User: The target is a DUF1259 domain-containing protein from Shouchella.

Target sequence: MATFYSVCEQAGLVFGQKSKRKNGVCSIEIPRNLHATIQGRPTKASLHIEVTFEALDQNGMALNLAELVLLQEEVPVVVRGLAEQGVIVSAIHNHWLFTDPVLMYVHAQSVEAPVSFSQKINNALRYIAI

Starting nanobody sequence: QVQLQESGGGLVQAGGSLRLSCAASGRSLSDYVVAWFRQTPGKEREFVAAILAKGGKKLYADSVKGRLTISRGNAKNTVSLQMNVLKPDDTAVYYCAALQFTRDTNTEYWGQGTQVTVSS

Folding the sequences together gives this model.
């Protein structure tokens, strides 16, 4: 039987990233290799993709959430990649105004095994350079 | 199709060192994320360290950072875990895993484990 800790670490390894655990939530940050400004100021804090899960049950199912920071031109191909794998896309919007380049945020969700969800996110990201 | 065998475990006094080795047959480990996990009785496996397939990036659990070093021996198709300044809390069965995450599949192979015992 997989524990929250071991599942969290394996989900991070899908992306080649360490995971963080806090208050029953597993969090994985995937940095993007982008240069961007908000109101003319460089930003690094706005340029990570985040994958989380919580409420891992005894059957290995969890609530999975993802927030993907994307360039505007990347949105269609990534959203298609998520949808063709059955991942629910819940929102597509900007977070910030006056950005260069335009930054969009795609939100996705599922109830499934966390490693499975992480693989689906990673599969969609293979269509772009991160 | 990949078989993994750990070696190098044993009994060591606190402050000592051990070098664990994970040898593979079948396929090259260079195409896999290779990770070490450890397990104490009554608990689930705990992540220790990993070396990524591409670029060779290394990841370490916070509890072992600075004391353990993971490395590849590609000519021998092995991955090693150098363990220094060992503490009684490091006592566990250590498992090697080869992991591959492709578009359609999740592949994982596990060794049988090697016991590390650190006495005070």
């Amino acid at each position: 039987m997989a524990t929250f800790y071991s599942v969290c670490e394996q989900a991070g390894l899908v992306f080649g990233q360490k995971s963080k655990r806090k208050n029953g939530v597993c969090s994985i940050e995937i940095p993007r290799n982008l240069h961007a400004t908000i109101q003319g100021r460089p930003t690094k804090a706005s340029l990570h993709i985040e994958v989380t899960f919580e409420a891992l049950d005894q059957n290995g199912m969890a609530l999975n959430l993802a927030e993907l920071v994307l360039l505007q031109e990347e949105v269609p191909v990534v959203v298609r990649g998520l949808a063709e794998q059955g991942v629910i896309v819940s929102a597509i919007h900007n977070h910030w105004l006056f950005t260069d380049p335009v930054l969009m945020y795609v939100h996705a969700q599922s109830v499934e095994a966390p490693v499975s969800f992480s693989q689906k996110i990673n599969n969609a990201l293979r269509y772009i350079a991160i | 199709q990949v078989q993994l065998q750990e070696s190098g475990g044993g009994l060591v006094q606190a402050g000592g060192s051990l070098r664990l080795s994970c040898a593979a047959s079948g396929r090259s480990l260079s195409d896999y994320v290779v990770a070490w996990f450890r397990q104490t009785p009554g608990k689930e496996r705990e992540f220790v360290a990993a070396i990524l397939a591409k670029g060779g990036k290394k990841l370490y659990a916070d509890s072992v950072k600075g004391r353990l070093t993971i490395s590849r021996g590609n000519a021998k198709n092995t991955v090693s875990l150098q363990m220094n300044v060992l503490k009684p809390d490091d006592t566990a069965v250590y498992y090697c895993a080869a992991l591959q995450f492709t578009r359609d599949t999740n592949t994982e192979y596990w060794g049988q484990g090697t016991q590390v015992t650190v006495s005070s």

Model: Every structure and outcome here is a model's prediction, plausible but not verified by measurement.

User: The first candidate changes T to I at position 102 in the binder's CDR3, where threonine grazes target Q119, N123 and R126. How would you characterise the effect?

Model: Neutral: predicted binding is about the same, so the starting design remains the parent, the best so far. Isoleucine only brushes target Q119, which suggests that this position offers a hydrophobic side chain little to bury against.

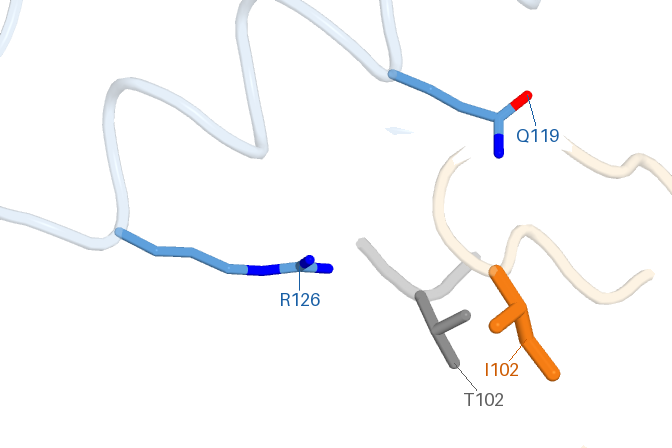
T to I at position 102, with the old side chain gray, the new one orange, and target Q119 and R126 blue. These views use one predicted model apiece and draw its polar contacts as dashes; a bond that most other predictions lack is treated as absent in the text.

User: Next come L to G at position 59 in CDR2 and, in CDR3, F to M at 101, T to Y at 102 and R to L at 103. L59 rests on target Q17 and K18, F101 on L13 and V14, and T102 is peripheral. R103 forms a salt bridge with target E84 and hydrogen-bonds to N123 and Y127. Is affinity left intact?

Model: No, predicted affinity drops sharply, and the binder cannot be placed reliably. Losing hydrophobic packing and charge pairing together may be responsible, but the mutations cannot be judged separately.

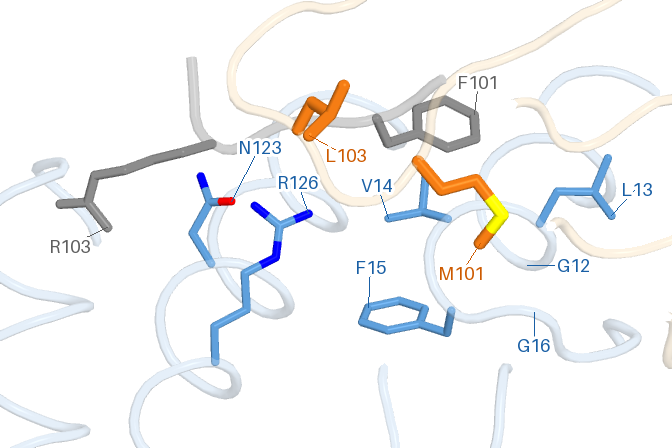
F to M at position 101 and R to L at 103, overlaid on the parent's pose near target L13, V14, N123 and R126.

User: Take F to I at position 101 alone, replacing the ring against target L13 and V14. Does that help or hurt?

Model: It hurts predicted binding badly, leaving no dependable pose. Isoleucine is also hydrophobic, so this patch of target helix probably needs the reach and flat shape of phenylalanine.

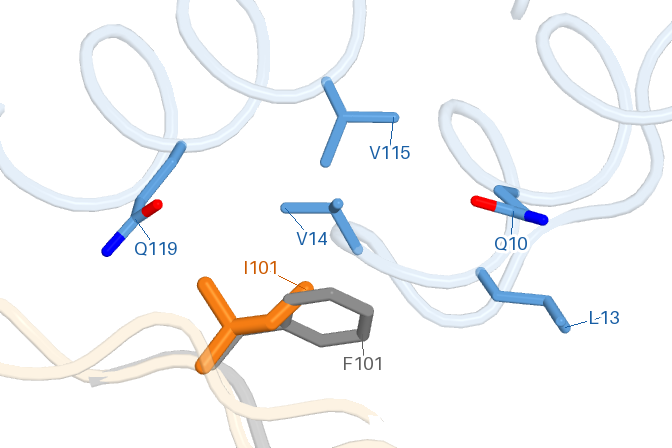
F to I at position 101, beside target L13, V14 and V115.

User: Now F to I at position 101 comes with L to A at 99 and E to Y at 108, also in CDR3. L99 skims target L13, and E108 skims Q10. How does this fare against the parent?

Model: It fares far worse in the prediction, with no clear placement. The isoleucine could account for that alone, and the other mutations do not rescue it.

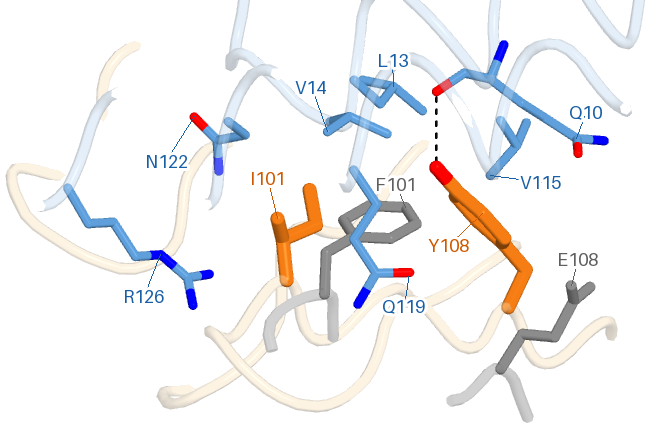
F to I at position 101 and E to Y at 108, with target Q10, L13 and V14.

User: Consider L to M at position 59, L to I at 99, R to Y at 103 and T to G at 105. L59 meets target Q17 and K18, L99 grazes L13, R103 engages E84, N123 and Y127, and the T105 backbone hydrogen-bonds to Q119. Does this sacrifice binding strength?

Model: Yes, predicted strength falls, and the pose becomes uncertain. Glycine may loosen CDR3, and tyrosine cannot keep arginine's salt bridge, though neither effect is isolated.

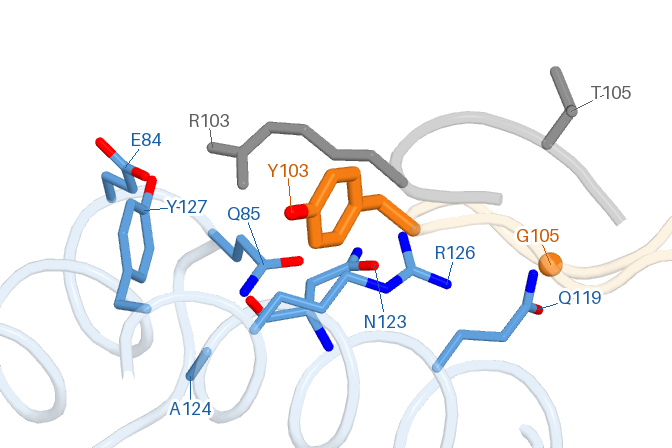
R to Y at position 103 and T to G at 105, overlaid on the parent's pose near target E84, Q119, N123 and Y127.

User: Another candidate has L to F at position 52 and K to D at 57 in CDR2, plus N to D at 106 in CDR3. L52 lies against target G16, K57 hydrogen-bonds to that glycine's backbone, and N106 leans on target Q119. What is the effect?

Model: Unfavourable: modelled binding suffers greatly, and no trustworthy pose emerges. Aspartate cannot replace lysine as a hydrogen-bond donor, and the larger ring might crowd the target's loop.

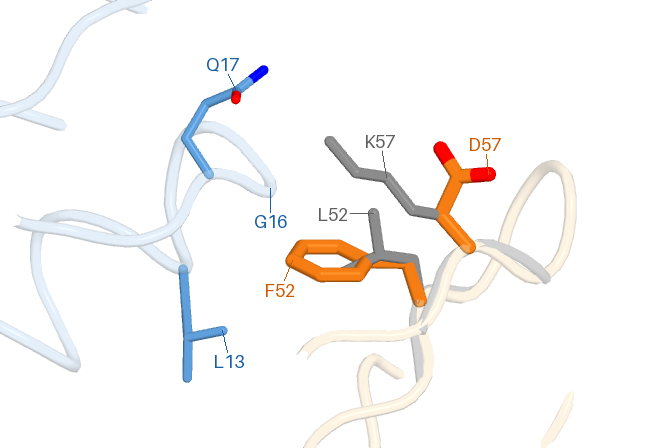
L to F at position 52 and K to D at 57, overlaid on the parent's pose near target L13, G16 and Q17.

User: Does N to Y at position 106, replacing the asparagine against target Q119, leave affinity intact?

Model: Predicted affinity actually increases, and this candidate becomes the parent. Tyrosine hydrogen-bonds to target Q10 and lies against V115, while binder L59 gains contact with target G16. A ring tipped with a hydroxyl seems to suit this mix of hydrophobic and polar surface.

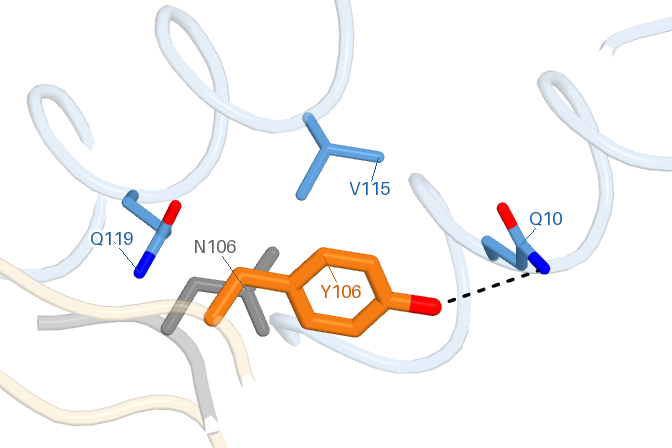
N to Y at position 106, among target Q10, V115 and Q119.

User: On that parent, does L to F at position 99, where leucine only grazes target L13, help or hurt?

Model: Neither: predicted binding is about level, so the mutation is not kept. The ring settles against target Q10 and L13, but the added contact brings no evident gain.

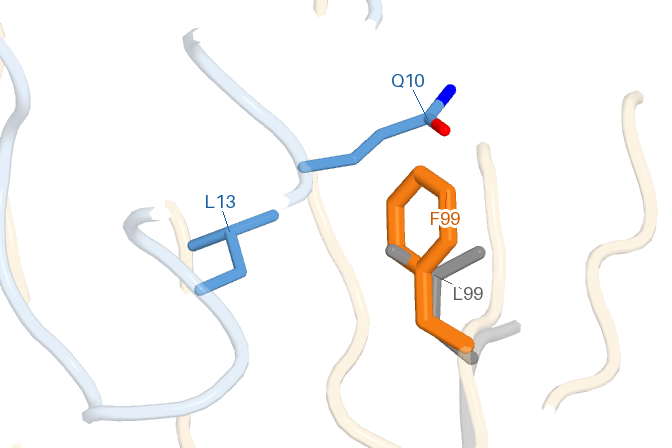
L to F at position 99, beside target Q10 and L13.

User: Next are V to Y at position 33 in CDR1, F to I at 101, T to N at 105 and Y to W at 106. V33 brushes target L13, and F101 covers L13, V14 and V115. The T105 backbone bonds to target Q119, and Y106 meets Q10 and V115. How does this candidate fare?

Model: It is predicted to fare much worse, without a credible pose. Isoleucine at 101 is already damaging alone, and tryptophan's lack of a hydroxyl may add to the loss.

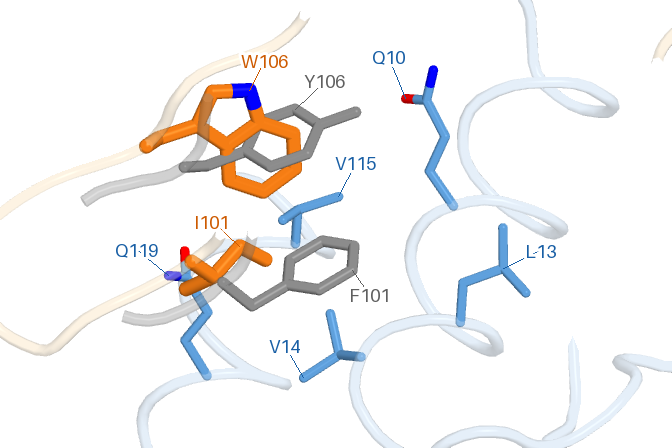
F to I at position 101 and Y to W at 106, overlaid on the parent's pose near target Q10, L13, V14 and V115.

User: Suppose L to N at position 59 joins F to I at 101 and T to E at 105. L59 lines target G16, Q17 and K18, F101 covers the hydrophobic patch, and T105 bonds to target Q119. Is strength sacrificed?

Model: Yes, a great deal of predicted strength is lost, and the placement is unreliable. The missing F101 ring is again the likeliest cause, obscuring any effect of the polar substitutions.

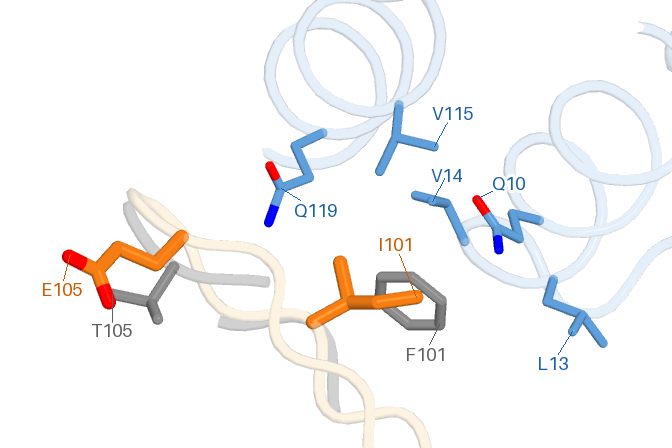
F to I at position 101 and T to E at 105, with target L13, V14 and Q119.

User: Characterise A to I at position 35 in CDR1, R to E at 103 and Y to E at 106. A35 skims target L13, R103 now contacts N123, and Y106 holds Q10 and V115.

Model: Strongly unfavourable: computed binding suffers, with no settled pose. Glutamate at 106 would put a charge beside the target's hydrophobic V115, a plausible penalty, although the other mutations may contribute.

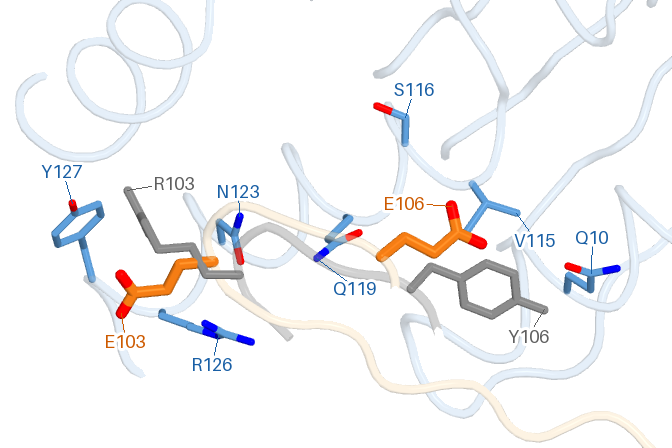
Y to E at position 106 and R to E at 103, with target Q10, V115 and N123.

User: What about T to E at position 102, R to G at 103 and D to N at 104? The T102 backbone bonds to target Q119, R103 rests on and bonds to target N123, and D104 has no lasting contact. Does affinity stay intact?

Model: It rises in the prediction, and all three mutations enter the parent. E102 only grazes target Q119, but the G103 backbone hydrogen-bonds to Q119 and N123, and N104 bonds to N123. Glycine's flexibility may let the loop fit these helical amides, with asparagine adding a neutral partner, though the credit belongs to the set.

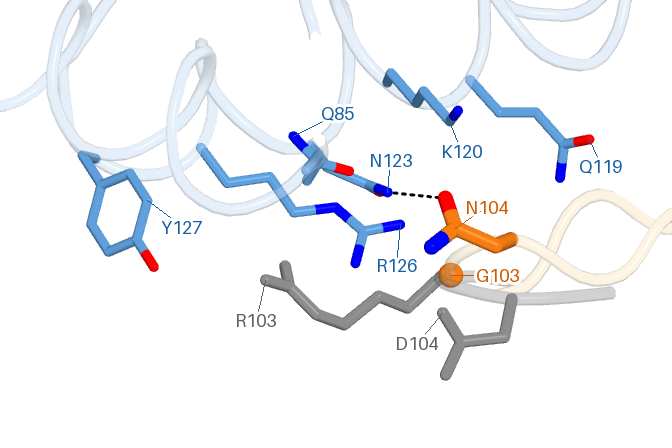
R to G at position 103 and D to N at 104, near target Q119, N123 and R126.

User: Now take D to G at position 31 in CDR1, K to T at 58 in CDR2, L to F at 99 and E to A at 108. D31 and K58 have no stable target contact, L99 brushes target L13, and E108 hydrogen-bonds to target Q10. Do they help or hurt?

Model: They help predicted binding, and all are carried forward. F99 presses against target Q10 and L13, while G31, T58 and A108 make no persistent contact. Binder F101 trades packing against target Q119 for a backbone hydrogen bond to it. Since F99 alone is neutral on an earlier parent, the gain may depend on its surroundings or on the other mutations; the contacts do not settle which.

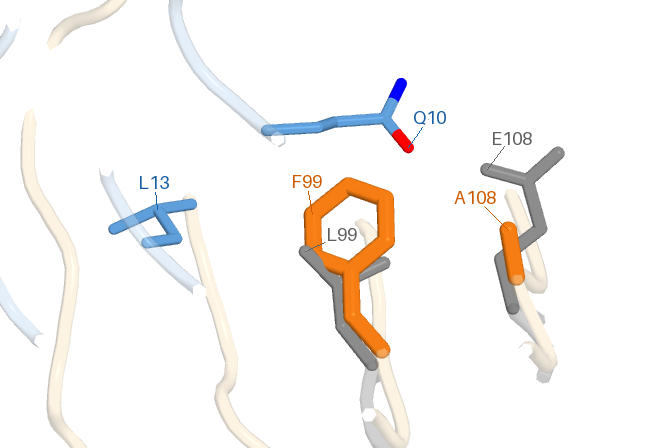
L to F at position 99 and E to A at 108, beside target Q10 and L13.

User: Next are A to W at position 50 in CDR2, L to A at 59, F to K at 99 and N to Y at 104. A50 grazes target L13, L59 meets Q17 and K18, F99 covers Q10 and L13, and N104 bonds to N123. How does this compare with the parent?

Model: It fares far worse in the model, which finds no convincing pose. Bulk and charge near target L13, reduced loop packing and loss of the asparagine amide could each contribute.

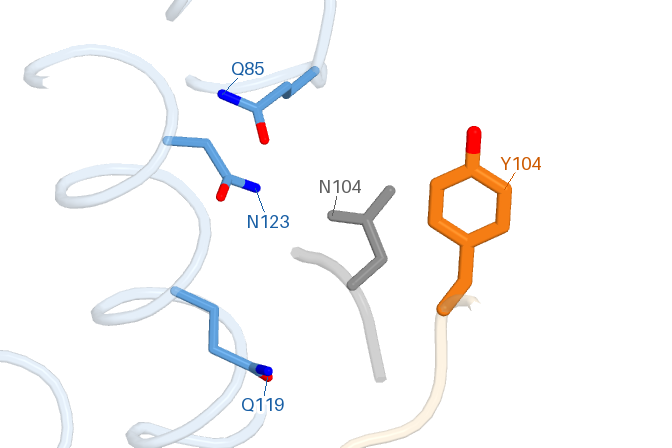
N to Y at position 104, overlaid on the parent's pose near target Q85, Q119 and N123.

User: Consider F to Y at position 101, G to A at 103, N to D at 104 and Y to G at 106. F101 covers target L13, V14 and V115 and, like G103, bonds through its backbone to Q119. N104 bonds to target N123, and Y106 meets Q10 and V115. Does this cost binding strength?

Model: Yes, expected strength falls steeply, and the pose is unresolved. Glycine removes the Y106 ring, while a hydroxyl at 101 may sit poorly on hydrophobic surface. Neither is tested alone.

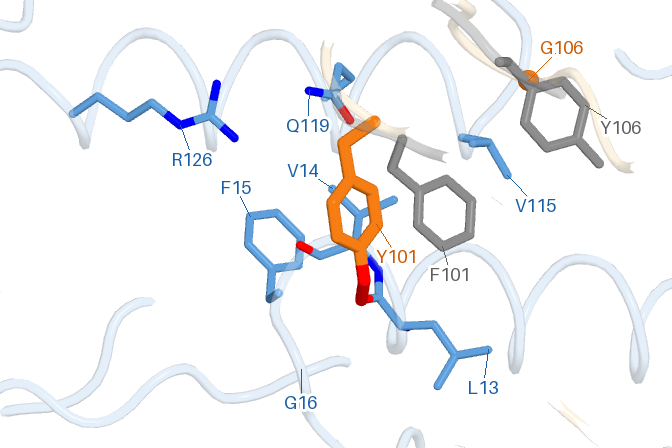
F to Y at position 101 and Y to G at 106, with target L13, V14, V115 and Q119.

User: What is the effect of T to L at position 107, a CDR3 site with no regular target contact?

Model: Neutral: predicted binding is essentially unaltered, and the parent stays. Leucine does not engage the target either, which probably explains the result. Binder framework residue E44 loses its hydrogen bond to target T3 without apparent cost.

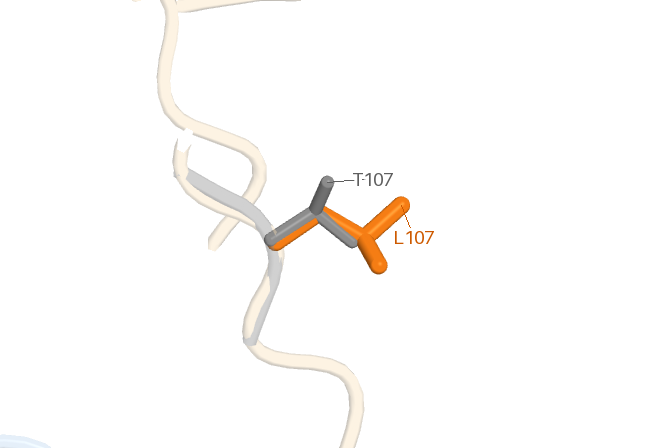
T to L at position 107, with no target residue near enough to draw.

User: Take Y to F at position 32 in CDR1, L to H at 52 and A to P at 53 in CDR2, and T to I at 105. Y32 and A53 lack steady contacts, L52 rests on target G16, and the T105 backbone bonds to target Q119. Is affinity left intact?

Model: No, predicted affinity drops, so the parent is retained. H52 keeps the contact with target G16 and hydrogen-bonds to the L13 backbone, I105 keeps the Q119 bond, and F32 and P53 remain uninvolved. However, binder Y60 loses its backbone bond to target K18. Proline or histidine might shift CDR2, but the cause is uncertain.

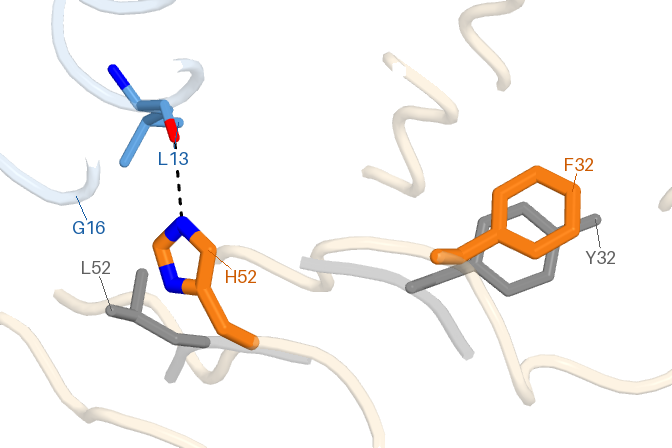
L to H at position 52 and Y to F at 32, with target L13 and G16.

User: Which design is best overall?

Model: The best is the current parent: QVQLQESGGGLVQAGGSLRLSCAASGRSLSGYVVAWFRQTPGKEREFVAAILAKGGKTLYADSVKGRLTISRGNAKNTVSLQMNVLKPDDTAVYYCAAFQFEGNTYTAYWGQGTQVTVSS

It carries G31, T58, F99, E102, G103, N104, Y106 and A108, and is predicted to bind far better than the starting nanobody. Its interface is modelled with confidence and includes a salt bridge from binder E102 to target R126.

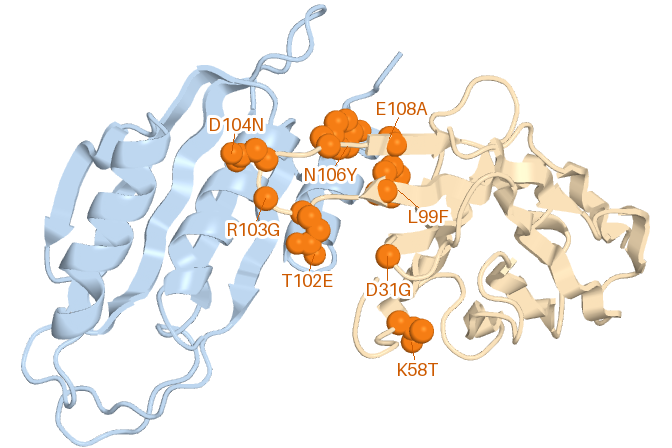
The whole final complex, with the target pale blue, the binder pale orange and side chains that differ from the start as orange spheres.

User: What does this target want from a binder?

Model: The predictions favour aromatic CDR3 side chains over target Q10, L13, V14 and V115. Single mutations support phenylalanine at 101 and tyrosine at 106, whereas phenylalanine at 99 accompanies a gain only in combination. Along target Q119, N123 and R126, they favour a polar loop, with glutamate at 102, glycine at 103, asparagine at 104 and backbone hydrogen bonds from 101, 103 and 105.

The target loop from G16 to K18 is held by the binder's hydrophobic L52 and L59, the donor K57, the Y60 backbone and the acidic D62. Binder framework residues F37 and F47 lie against target E9, and E44 bonds to T3 and Y5, though no candidate varies the framework.

The clearest thing to avoid is isoleucine at 101. With less certainty, because the mutations come in groups, the predictions also disfavour other replacements for F101, giving up Y106, and disturbing L52, K57 or L59.